Our target is a DUF3297 family protein from Betaproteobacteria, and our binder is an antibody Fv.

Here is the target: MNDTPAAPPLPDRLSLDPRSPHHVAAAFQRDIGIRLNGKERSDVEEYCISEGWVKVAAGRTVDRKGRPLLIKLKGTVEAFYR

And here is the starting design: VH: EVQLVESGPSLVKPSQTLSLTCSVTGDSINLLYWNWIRKFPGNKLEFMGYIGGFGKIYYKPSLKSRISITRDTSKNQYFLQLNSVTAEDTATYYCARSTAGENYLYGSFAYWGQGTSVTVSS VL: DIQMTQTTSSLSASLGDGITISCRASQDIGDALNWYQQKPDGTVKLLIYYTSNLASGVPSRFSGSGSGTDYSLTISNLEQEDIATYFCQQYYSLPWTFGGGTKLEIK

Predicted starting complex, target first:
Amino acid sequence: MNDTPAAPPLPDRLSLDPRSPHHVAAAFQRDIGIRLNGKERSDVEEYCISEGWVKVAAGRTVDRKGRPLLIKLKGTVEAFYR
Amino acid sequence: EVQLVESGPSLVKPSQTLSLTCSVTGDSINLLYWNWIRKFPGNKLEFMGYIGGFGKIYYKPSLKSRISITRDTSKNQYFLQLNSVTAEDTATYYCARSTAGENYLYGSFAYWGQGTSVTVSS
Amino acid sequence: DIQMTQTTSSLSASLGDGITISCRASQDIGDALNWYQQKPDGTVKLLIYYTSNLASGVPSRFSGSGSGTDYSLTISNLEQEDIATYFCQQYYSLPWTFGGGTKLEIK
């Protein structure tokens, strides 16, 4: 039976940004889904389960390098491997 | 070195589904933003949508009813499906990745494939 | 959708000249403006991001400027390798949109 290698447990906090100290490249060997308040979201840049928030991009930039402005949305966060 | 290569049919009949593959080497498709962009006859470029980490998906609203962007992590490939095509969908289709690292840019396309020409005709 | 307009569709210039390519947005885009070069062989390259920052490996004879709705790409000391079509692109608001392109020819 073919098996996918076991992925590490999803961290409490995880960022898509490779410059972030909360970026764990090994977690991204599989697709990761995120729910906020029981509803799956497709716009998350970073999550924290224990603090209960996700950060999402607004599609705008305000910094000199053209990086998106992130906004924090609070709620119950679930992260899972697909 | 990051490389993107588009593949798929060069001719599709009207009303059928256009299906394209982007094969990626040198980077994981589970991170950043992986885009589809097309260039019409007459040199007009159109951003179509993207797929990214955490299941991020965006579709240009005018295409939303017809477009699907998906990926296969095991093959490091992502895909475009465009349903119900017409002659107006005739274009060169490009896959492209966002910038990364210190210049991580949400809507900037640092790496492009060579493009694949698709004609929609009877 | 934000419309991006490049009113000049083609330019002819001589080697060693300087040229400026204009791009206008239908609304203020907050300097969220990129420039791309597409060579005749079809190869596309990011030249400039966020109005004025050179992408990696881009010669300093390329520069970008502008604000609000009006933006420019300037190429000084034109070389044969600069024969290409140049596109502006906004990333202020989804969907991202491109200008119609300006084709540069060397006479």
């Amino acid at each position: 039976m073919n098996d996918t290698p076991a992925a590490p447990p999803l961290p409490d906090r995880l960022s898509l940004d490779p410059r972030s100290p909360h970026h764990v490249a090994a977690a991204f060997q599989r697709d990761i889904g995120i729910r906020l308040n029981g509803k799956e979201r497709s716009d998350v840049e970073e999550y924290c389960i224990s603090e209960g928030w996700v950060k999402v991009a607004a599609g705008r930039t305000v910094d000199r390098k053209g990086r998106p402005l992130l906004i924090k949305l609070k709620g119950t966060v679930e992260a899972f491997y697909r | 070195e990051v490389q993107l290569v588009e593949s798929g049919p060069s001719l599709v009949k009207p009303s059928q589904t256009l299906s394209l593959t982007c094969s990626v080497t040198g980077d994981s498709i589970n991170l950043l933003y992986w885009n589809w962009i097309r260039k019409f006859p007459g040199n007009k470029l159109e951003f179509m949508g993207y797929i990214g980490g955490f299941g991020k998906i965006y579709y240009k609203p005018s295409l939303k009813s017809r477009i699907s962007i998906t990926r296969d992590t095991s093959k490091n490939q992502y895909f475009l499906q465009l349903n119900s095509v017409t002659a107006e969908d005739t274009a060169t289709y490009y896959c492209a990745r966002s910038t990364a690292g210190e210049n991580y840019l949400y809507g900037s396309f640092a790496y492009w494939g060579q493009g694949t020409s698709v004609t929609v005709s009877s | 959708d934000i419309q991006m307009t490049q009113t000049t569709s083609s330019l002819s210039a001589s080697l060693g000249d300087g040229i400026t390519i204009s791009c206008r947005a239908s609304q203020d885009i907050g300097d969220a403006l990129n420039w791309y070069q597409q060579k005749p062989d079809g190869t596309v390259k990011l030249l400039i991001y966020y109005t004025s920052n050179l992408a990696s490996g881009v010669p300093s004879r390329f520069s970008g400027s502008g604000s609000g709705t009006d933006y420019s790409l300037t190429i000084s000391n034109l070389e044969q390798e600069d024969i290409a079509t140049y596109f502006c692109q906004q990333y202020y608001s989804l969907p991202w949109t491109f200008g119609g392109g300006t084709k540069l020819e060397i006479k």

The site combines strand residues, including L14, I32, I34, E45 and Y47, with helical F28 and Q29. Loops supply the rest, notably L16 to R19, R41 to V44, and R60 to G66. So we have hydrophobic side chains to work with, and charges of both signs.

Binder residues carry the label HC or LC, for heavy or light chain, and unlabelled residues belong to the target. Numbering runs sequentially along each chain. At the outset, the heavy chain's binding loops, its CDRs, make most of the contact. Each variant is built on the best design so far and compared with it. However plausible they look, the structures and binding effects are all computed, and none has been measured.

## Variant 1: HC E102D

We begin in CDR-H3, where HC E102 makes a backbone hydrogen bond to R19. Shortening it to aspartate is predicted to impair binding, so we keep the starting design. The hydrogen bond survives and the charge is the same, which leaves the loss unexplained by the contacts.

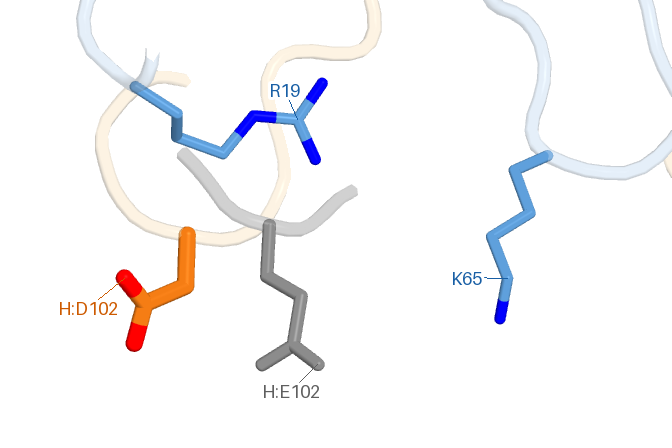
HC E102D with R19 and K65, showing the old side chain in gray, the new one in orange and target residues in blue. Here and below, any dashes link polar atoms that lie close in one sampled model; the text follows the consensus of the predictions, so the two can differ.

## Variant 2: HC I57V / LC Y49I

Now take a pair of substitutions. HC I57, in CDR-H2, forms a backbone-to-backbone hydrogen bond with S42, while framework residue LC Y49 has no lasting contact with the target. With valine and isoleucine in their places, computed binding goes down. No reliable bound arrangement emerges, and we cannot tell which substitution is responsible.

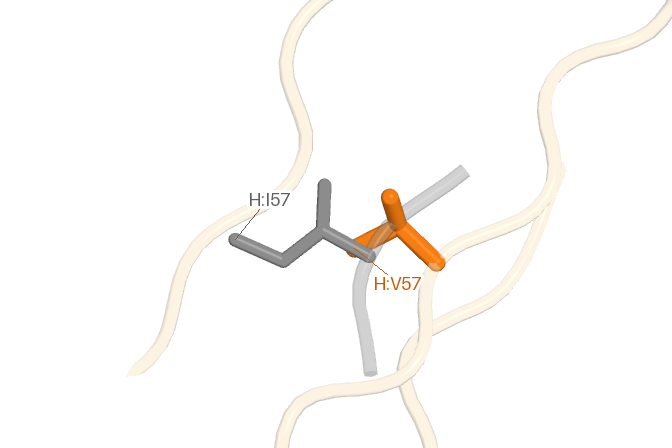
HC I57V, with no target residue near enough to be drawn.

## Variant 3: LC Y91D

In CDR-L3, LC Y91 rests against G66. What happens if its ring gives way to a small, acidic aspartate? We get a poorer predicted binder, whose position on the target is uncertain. Perhaps a carboxylate is hard to accommodate here, since it is costly to pull away from water.

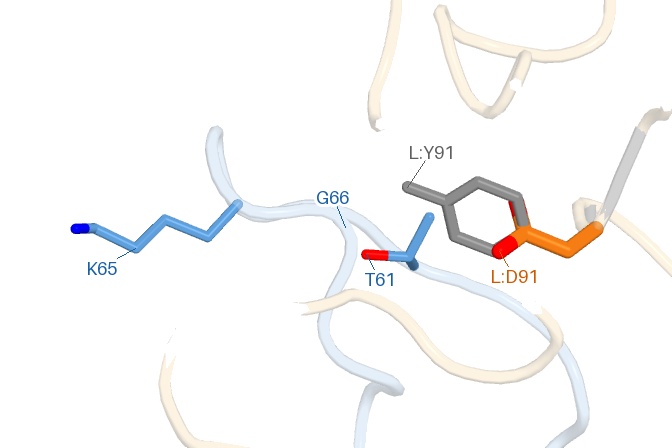
LC Y91D alongside target residues T61, K65 and G66.

## Variant 4: HC K56T

Back in CDR-H2, HC K56 lies against L16, S42 and D43 and forms a salt bridge with E45. Put threonine there, and computed binding goes down sharply. The complex cannot be modelled with confidence. A short, neutral side chain presumably gives up both the lysine's reach and its charge pairing.

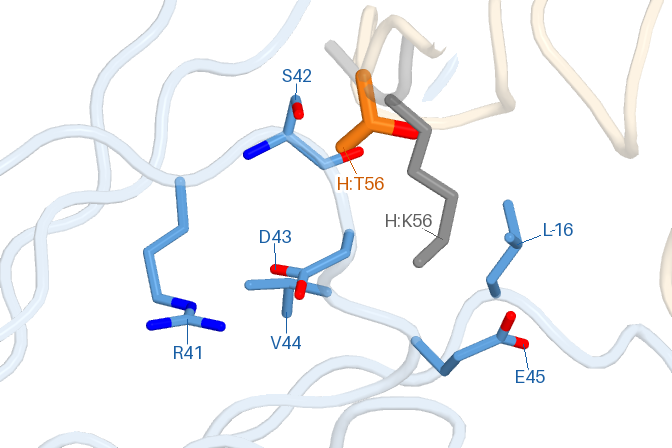
HC K56T with L16 and the target stretch from R41 to E45.

## Variant 5: HC F54W

In the same loop, HC F54 nestles among L14, L16, F28, I32, I34, V44, E45 and Y47. Tryptophan keeps the aromatic character and adds bulk. This substitution is predicted to impair binding severely, and it leaves no convincing pose. The likely reading is that phenylalanine already fills this largely hydrophobic pocket.

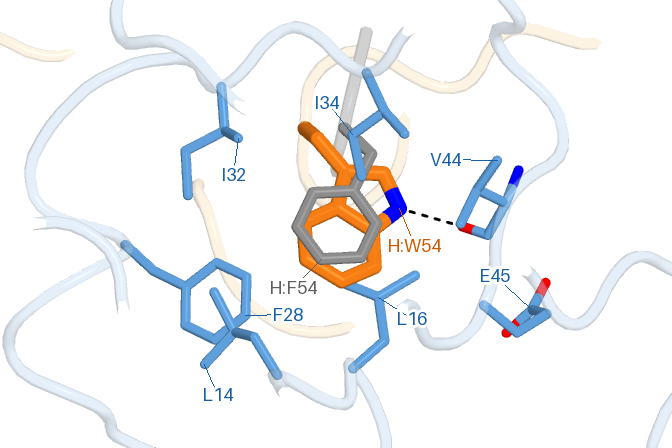
HC F54W among target residues L14, L16, F28, I32, I34, V44 and E45.

## Variant 6: HC G53W

Next door, HC G53 only grazes L16 and V44. Placing tryptophan here makes a far poorer predicted binder, with no dependable placement on the target. There may be no room for the large ring, or the loop may need a backbone shape that glycine adopts more easily.

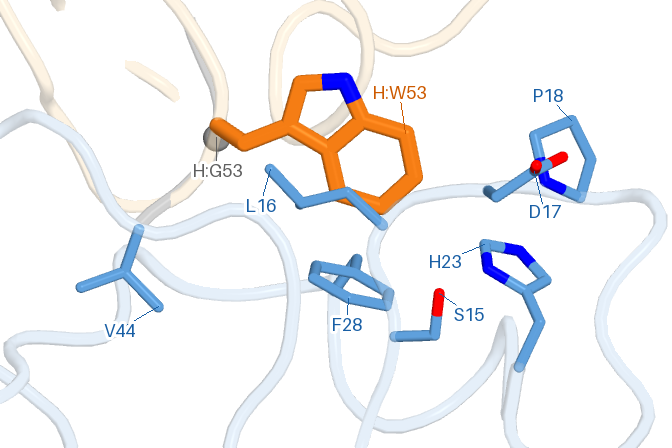
HC G53W with nearby target residues, including L16, H23, F28 and V44.

## Variant 7: HC L105Y

HC L105, in CDR-H3, leans on G66. When it becomes tyrosine, computed binding is essentially unchanged, and we stay with the starting design. The ring reaches K65 as well as G66, so there appears to be room for it, but an added contact need not bring a gain.

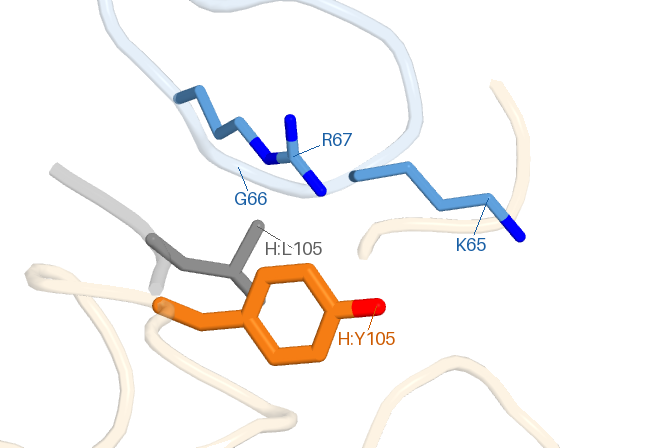
HC L105Y beside target residues K65, G66 and R67.

## Variant 8: HC K56M

We return to HC K56, with its salt bridge to E45 and its packing against L16, S42 and D43. Methionine offers a similarly long, flexible chain without the charge. Computed binding drops steeply, and the binder finds no clear pose. Taken with the threonine result, this suggests that length is insufficient and the positive charge matters.

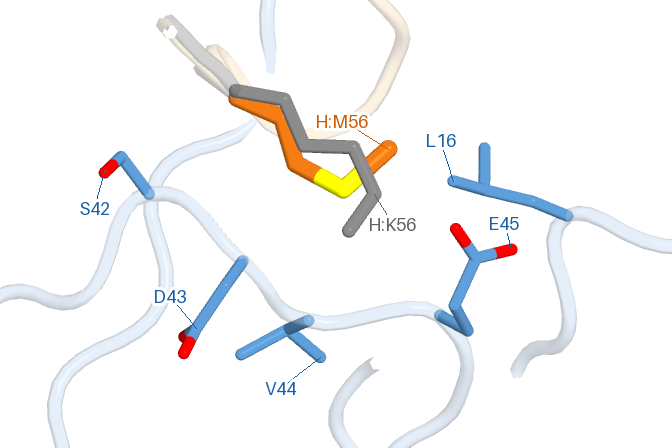
HC K56M with target residues L16, S42, D43, V44 and E45.

## Variant 9: LC A32L

Over in CDR-L1, LC A32 makes no consistent contact with the target. Leucine in its place is predicted to improve binding greatly, and this becomes the best design so far.

The leucine packs against G66, while LC Y91 loses most of its contact there. Elsewhere, LC D1 gains a salt bridge with R60, and LC Y92 meets T61. The longer hydrophobic side chain plausibly spans a gap and helps the light chain settle along this target loop.

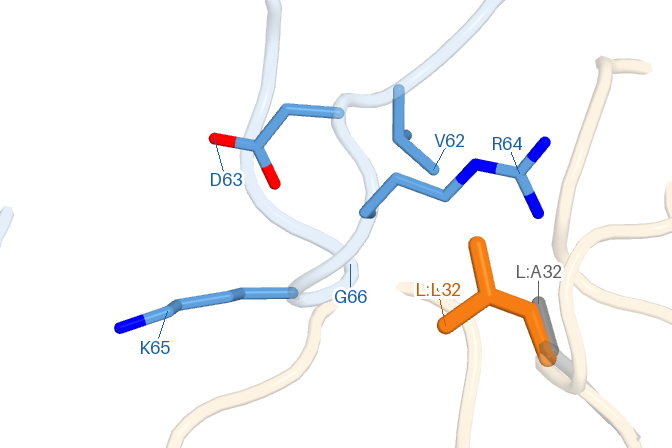
LC A32L beside the target loop from V62 to G66.

## Variant 10: HC F54D

With LC A32L carried forward, we put aspartate in place of HC F54, the ring surrounded by L16, F28, I32, I34 and their neighbours. The result is a much poorer predicted binder, without a trustworthy pose. Aspartate would probably leave the pocket underfilled and bring a negative charge into greasy surroundings near E45.

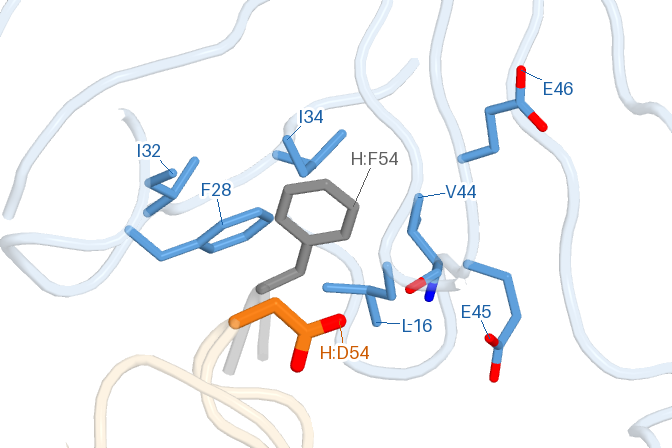
HC F54D with target residues including L16, F28, I32, I34 and E45.

## Variant 11: HC L31K / HC E102Q

HC L31, in CDR-H1, sits against H23 and F28, and HC E102 now only brushes R19. They become lysine and glutamine, and computed binding goes down a long way.

The lysine retains only F28, and the glutamine has no stable contact. New hydrogen bonds, from HC S28 to the backbone of F28 and from LC Y50 to that of R64, do not compensate. A charge beside the F28 ring could be costly, but we cannot separate the two substitutions.

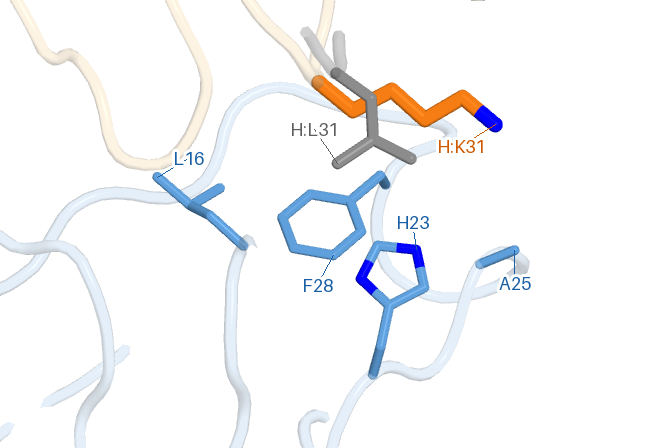
HC L31K with target residues L16, H23, A25 and F28.

## Variant 12: HC Y106Q

In CDR-H3, HC Y106 packs against V62 and P68. Exchanging it for the smaller, polar glutamine is predicted to impair binding substantially. The glutamine makes only glancing contact with G66 and P68. In this version of the interface, it seems that nothing makes up for the ring's lost packing.

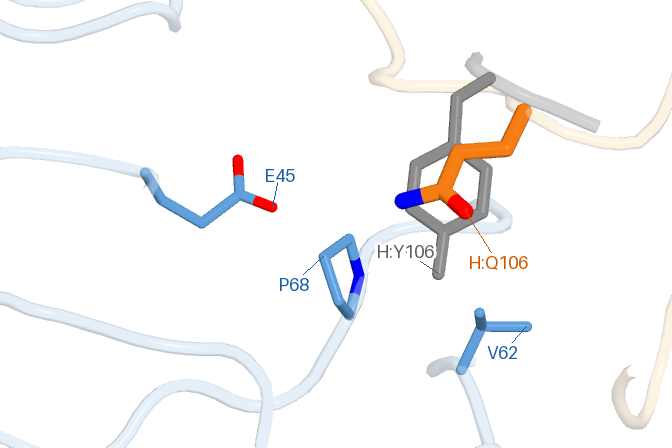
HC Y106Q near target residues E45, V62 and P68.

## Variant 13: LC Y91K

By now, LC Y91 merely skims V62 and G66. Make it lysine, and computed binding goes up, so LC Y91K joins LC A32L in the best design so far.

The lysine itself hardly reaches V62. LC Y50 gains a hydrogen bond to the backbone of R64, and LC S93 packs against T61. Meanwhile, HC Y33 loses its hydrogen bond to E45, and HC L105 leaves G66. The benefit therefore looks indirect. This position may prefer lysine to aspartate, though those were tried in different backgrounds, and no salt bridge explains the difference.

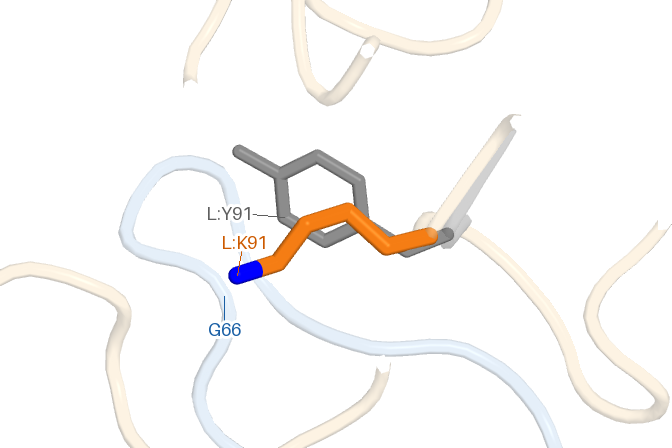
LC Y91K with target residue G66.

## Variant 14: HC L31A / HC N103D

Here HC L31, which contacts H23 and F28, shrinks to alanine. HC N103, a CDR-H3 residue with no regular target partner, becomes aspartate. Predicted binding stays about level, and neither substitution is kept.

The alanine still touches F28, the aspartate finds no partner, and HC Y33 regains its hydrogen bond to E45. At least in this pairing, the contact with H23 appears dispensable.

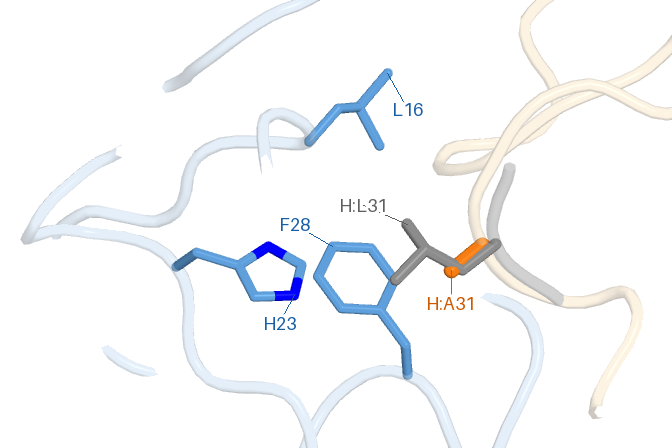
HC L31A with target residues L16, H23 and F28.

## Variant 15: HC L105T

In the best design so far, HC L105 rests on P18. Substituting the smaller, more polar threonine makes little difference to computed binding, so the leucine stays. The threonine contacts G66 instead. As with tyrosine earlier, the position seems tolerant of quite different side chains.

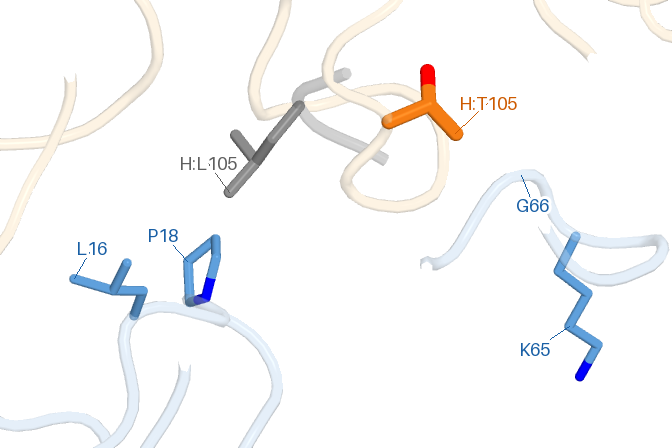
HC L105T with target residues L16, P18, K65 and G66.

## Variant 16: HC F54S / LC S93G

Now serine replaces HC F54 in its hydrophobic pocket, and glycine replaces LC S93, which lies against T61 from CDR-L3. Together they are predicted to impair binding heavily, and no well-defined complex results. The other substitutions at HC F54 make an emptied pocket the natural suspect, although the glycine may contribute too.

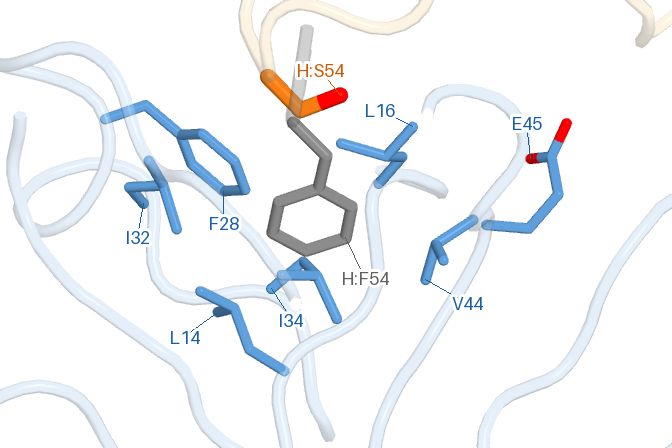
HC F54S among target residues L14, L16, F28, I32, I34, V44 and E45.

## Variant 17: HC L105T / HC Y106Q

We have met these substitutions separately. Threonine replaces HC L105, which contacts P18, and glutamine replaces HC Y106, which contacts V62 and P68. Together they give a better predicted binder, and both are kept.

The new side chains touch the target only lightly, threonine at G66 and glutamine at V62. But HC Y104 gains a backbone hydrogen bond to R19, and LC L32 now packs against V62 and R64. In exchange, LC Y50 loses its hydrogen bond to R64, and LC S93 and LC L94 lose their packing against T61 and R60, respectively.

Perhaps the smaller pair lets neighbouring loops reseat. Notice that when glutamine sharply lowered computed binding, both HC L105T and LC Y91K were absent, so either could account for the reversal.

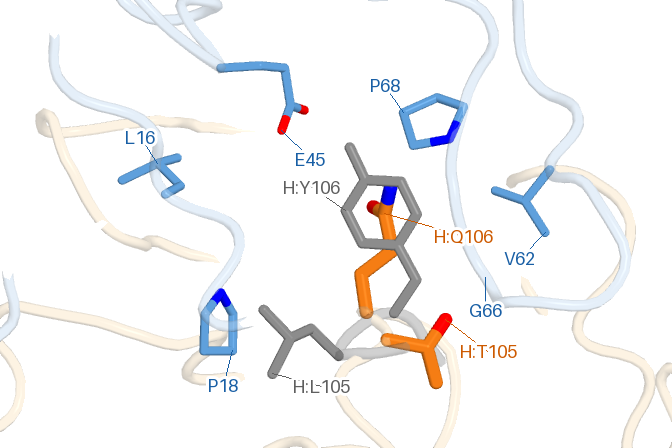
HC L105T / HC Y106Q with target residues L16, P18, E45, V62, G66 and P68.

## What this target wants

The best design overall carries HC L105T / HC Y106Q / LC A32L / LC Y91K. It is a far better predicted binder than the start, and its interface is modelled with confidence.

Here is its sequence: VH: EVQLVESGPSLVKPSQTLSLTCSVTGDSINLLYWNWIRKFPGNKLEFMGYIGGFGKIYYKPSLKSRISITRDTSKNQYFLQLNSVTAEDTATYYCARSTAGENYTQGSFAYWGQGTSVTVSS VL: DIQMTQTTSSLSASLGDGITISCRASQDIGDLLNWYQQKPDGTVKLLIYYTSNLASGVPSRFSGSGSGTDYSLTISNLEQEDIATYFCQQKYSLPWTFGGGTKLEIK

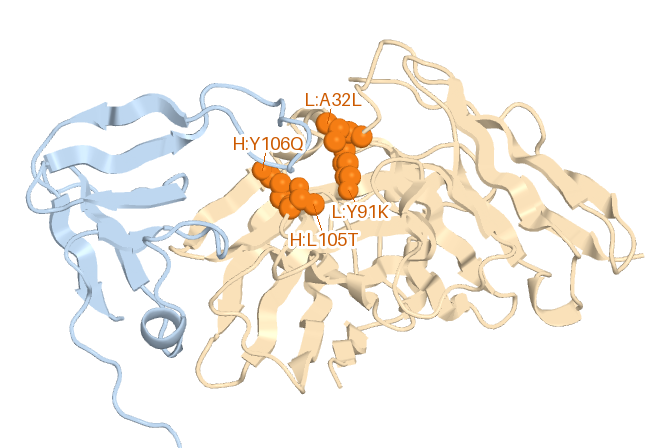
The whole final complex, with the target in pale blue, the binder in pale orange and side chains that differ from the start as orange spheres.

The predictions favor an intact CDR-H2 anchor: phenylalanine at HC 54 in the hydrophobic pocket, positively charged lysine at HC 56 facing E45, and glycine at HC 53. Around that anchor, HC I57 pairs with the backbone of S42, HC N30 and HC L31 engage the F28 region, and framework residue HC R71 forms a salt bridge with D31.

They also favor a light chain that follows the loop from R60 to G66. Hydrophobic leucine at LC 32 brings the largest predicted gain, and lysine at LC 91 helps, apparently indirectly. LC D1 pairs with R60, while LC Y50, LC Y92 and LC L94 hydrogen-bond to the loop's backbone.

In CDR-H3, HC Y104 lies along D17, P18 and R19, and HC 105 accepts varied side chains. Glutamine at HC 106 is favored only in the design that also has HC T105 and LC K91, so a substitution there has to be judged with its surroundings.

As for what to avoid, the predictions argue against bulk at HC 53, a larger ring or a small polar residue at HC 54, a neutral side chain at HC 56, and aspartate at LC 91 or HC 102.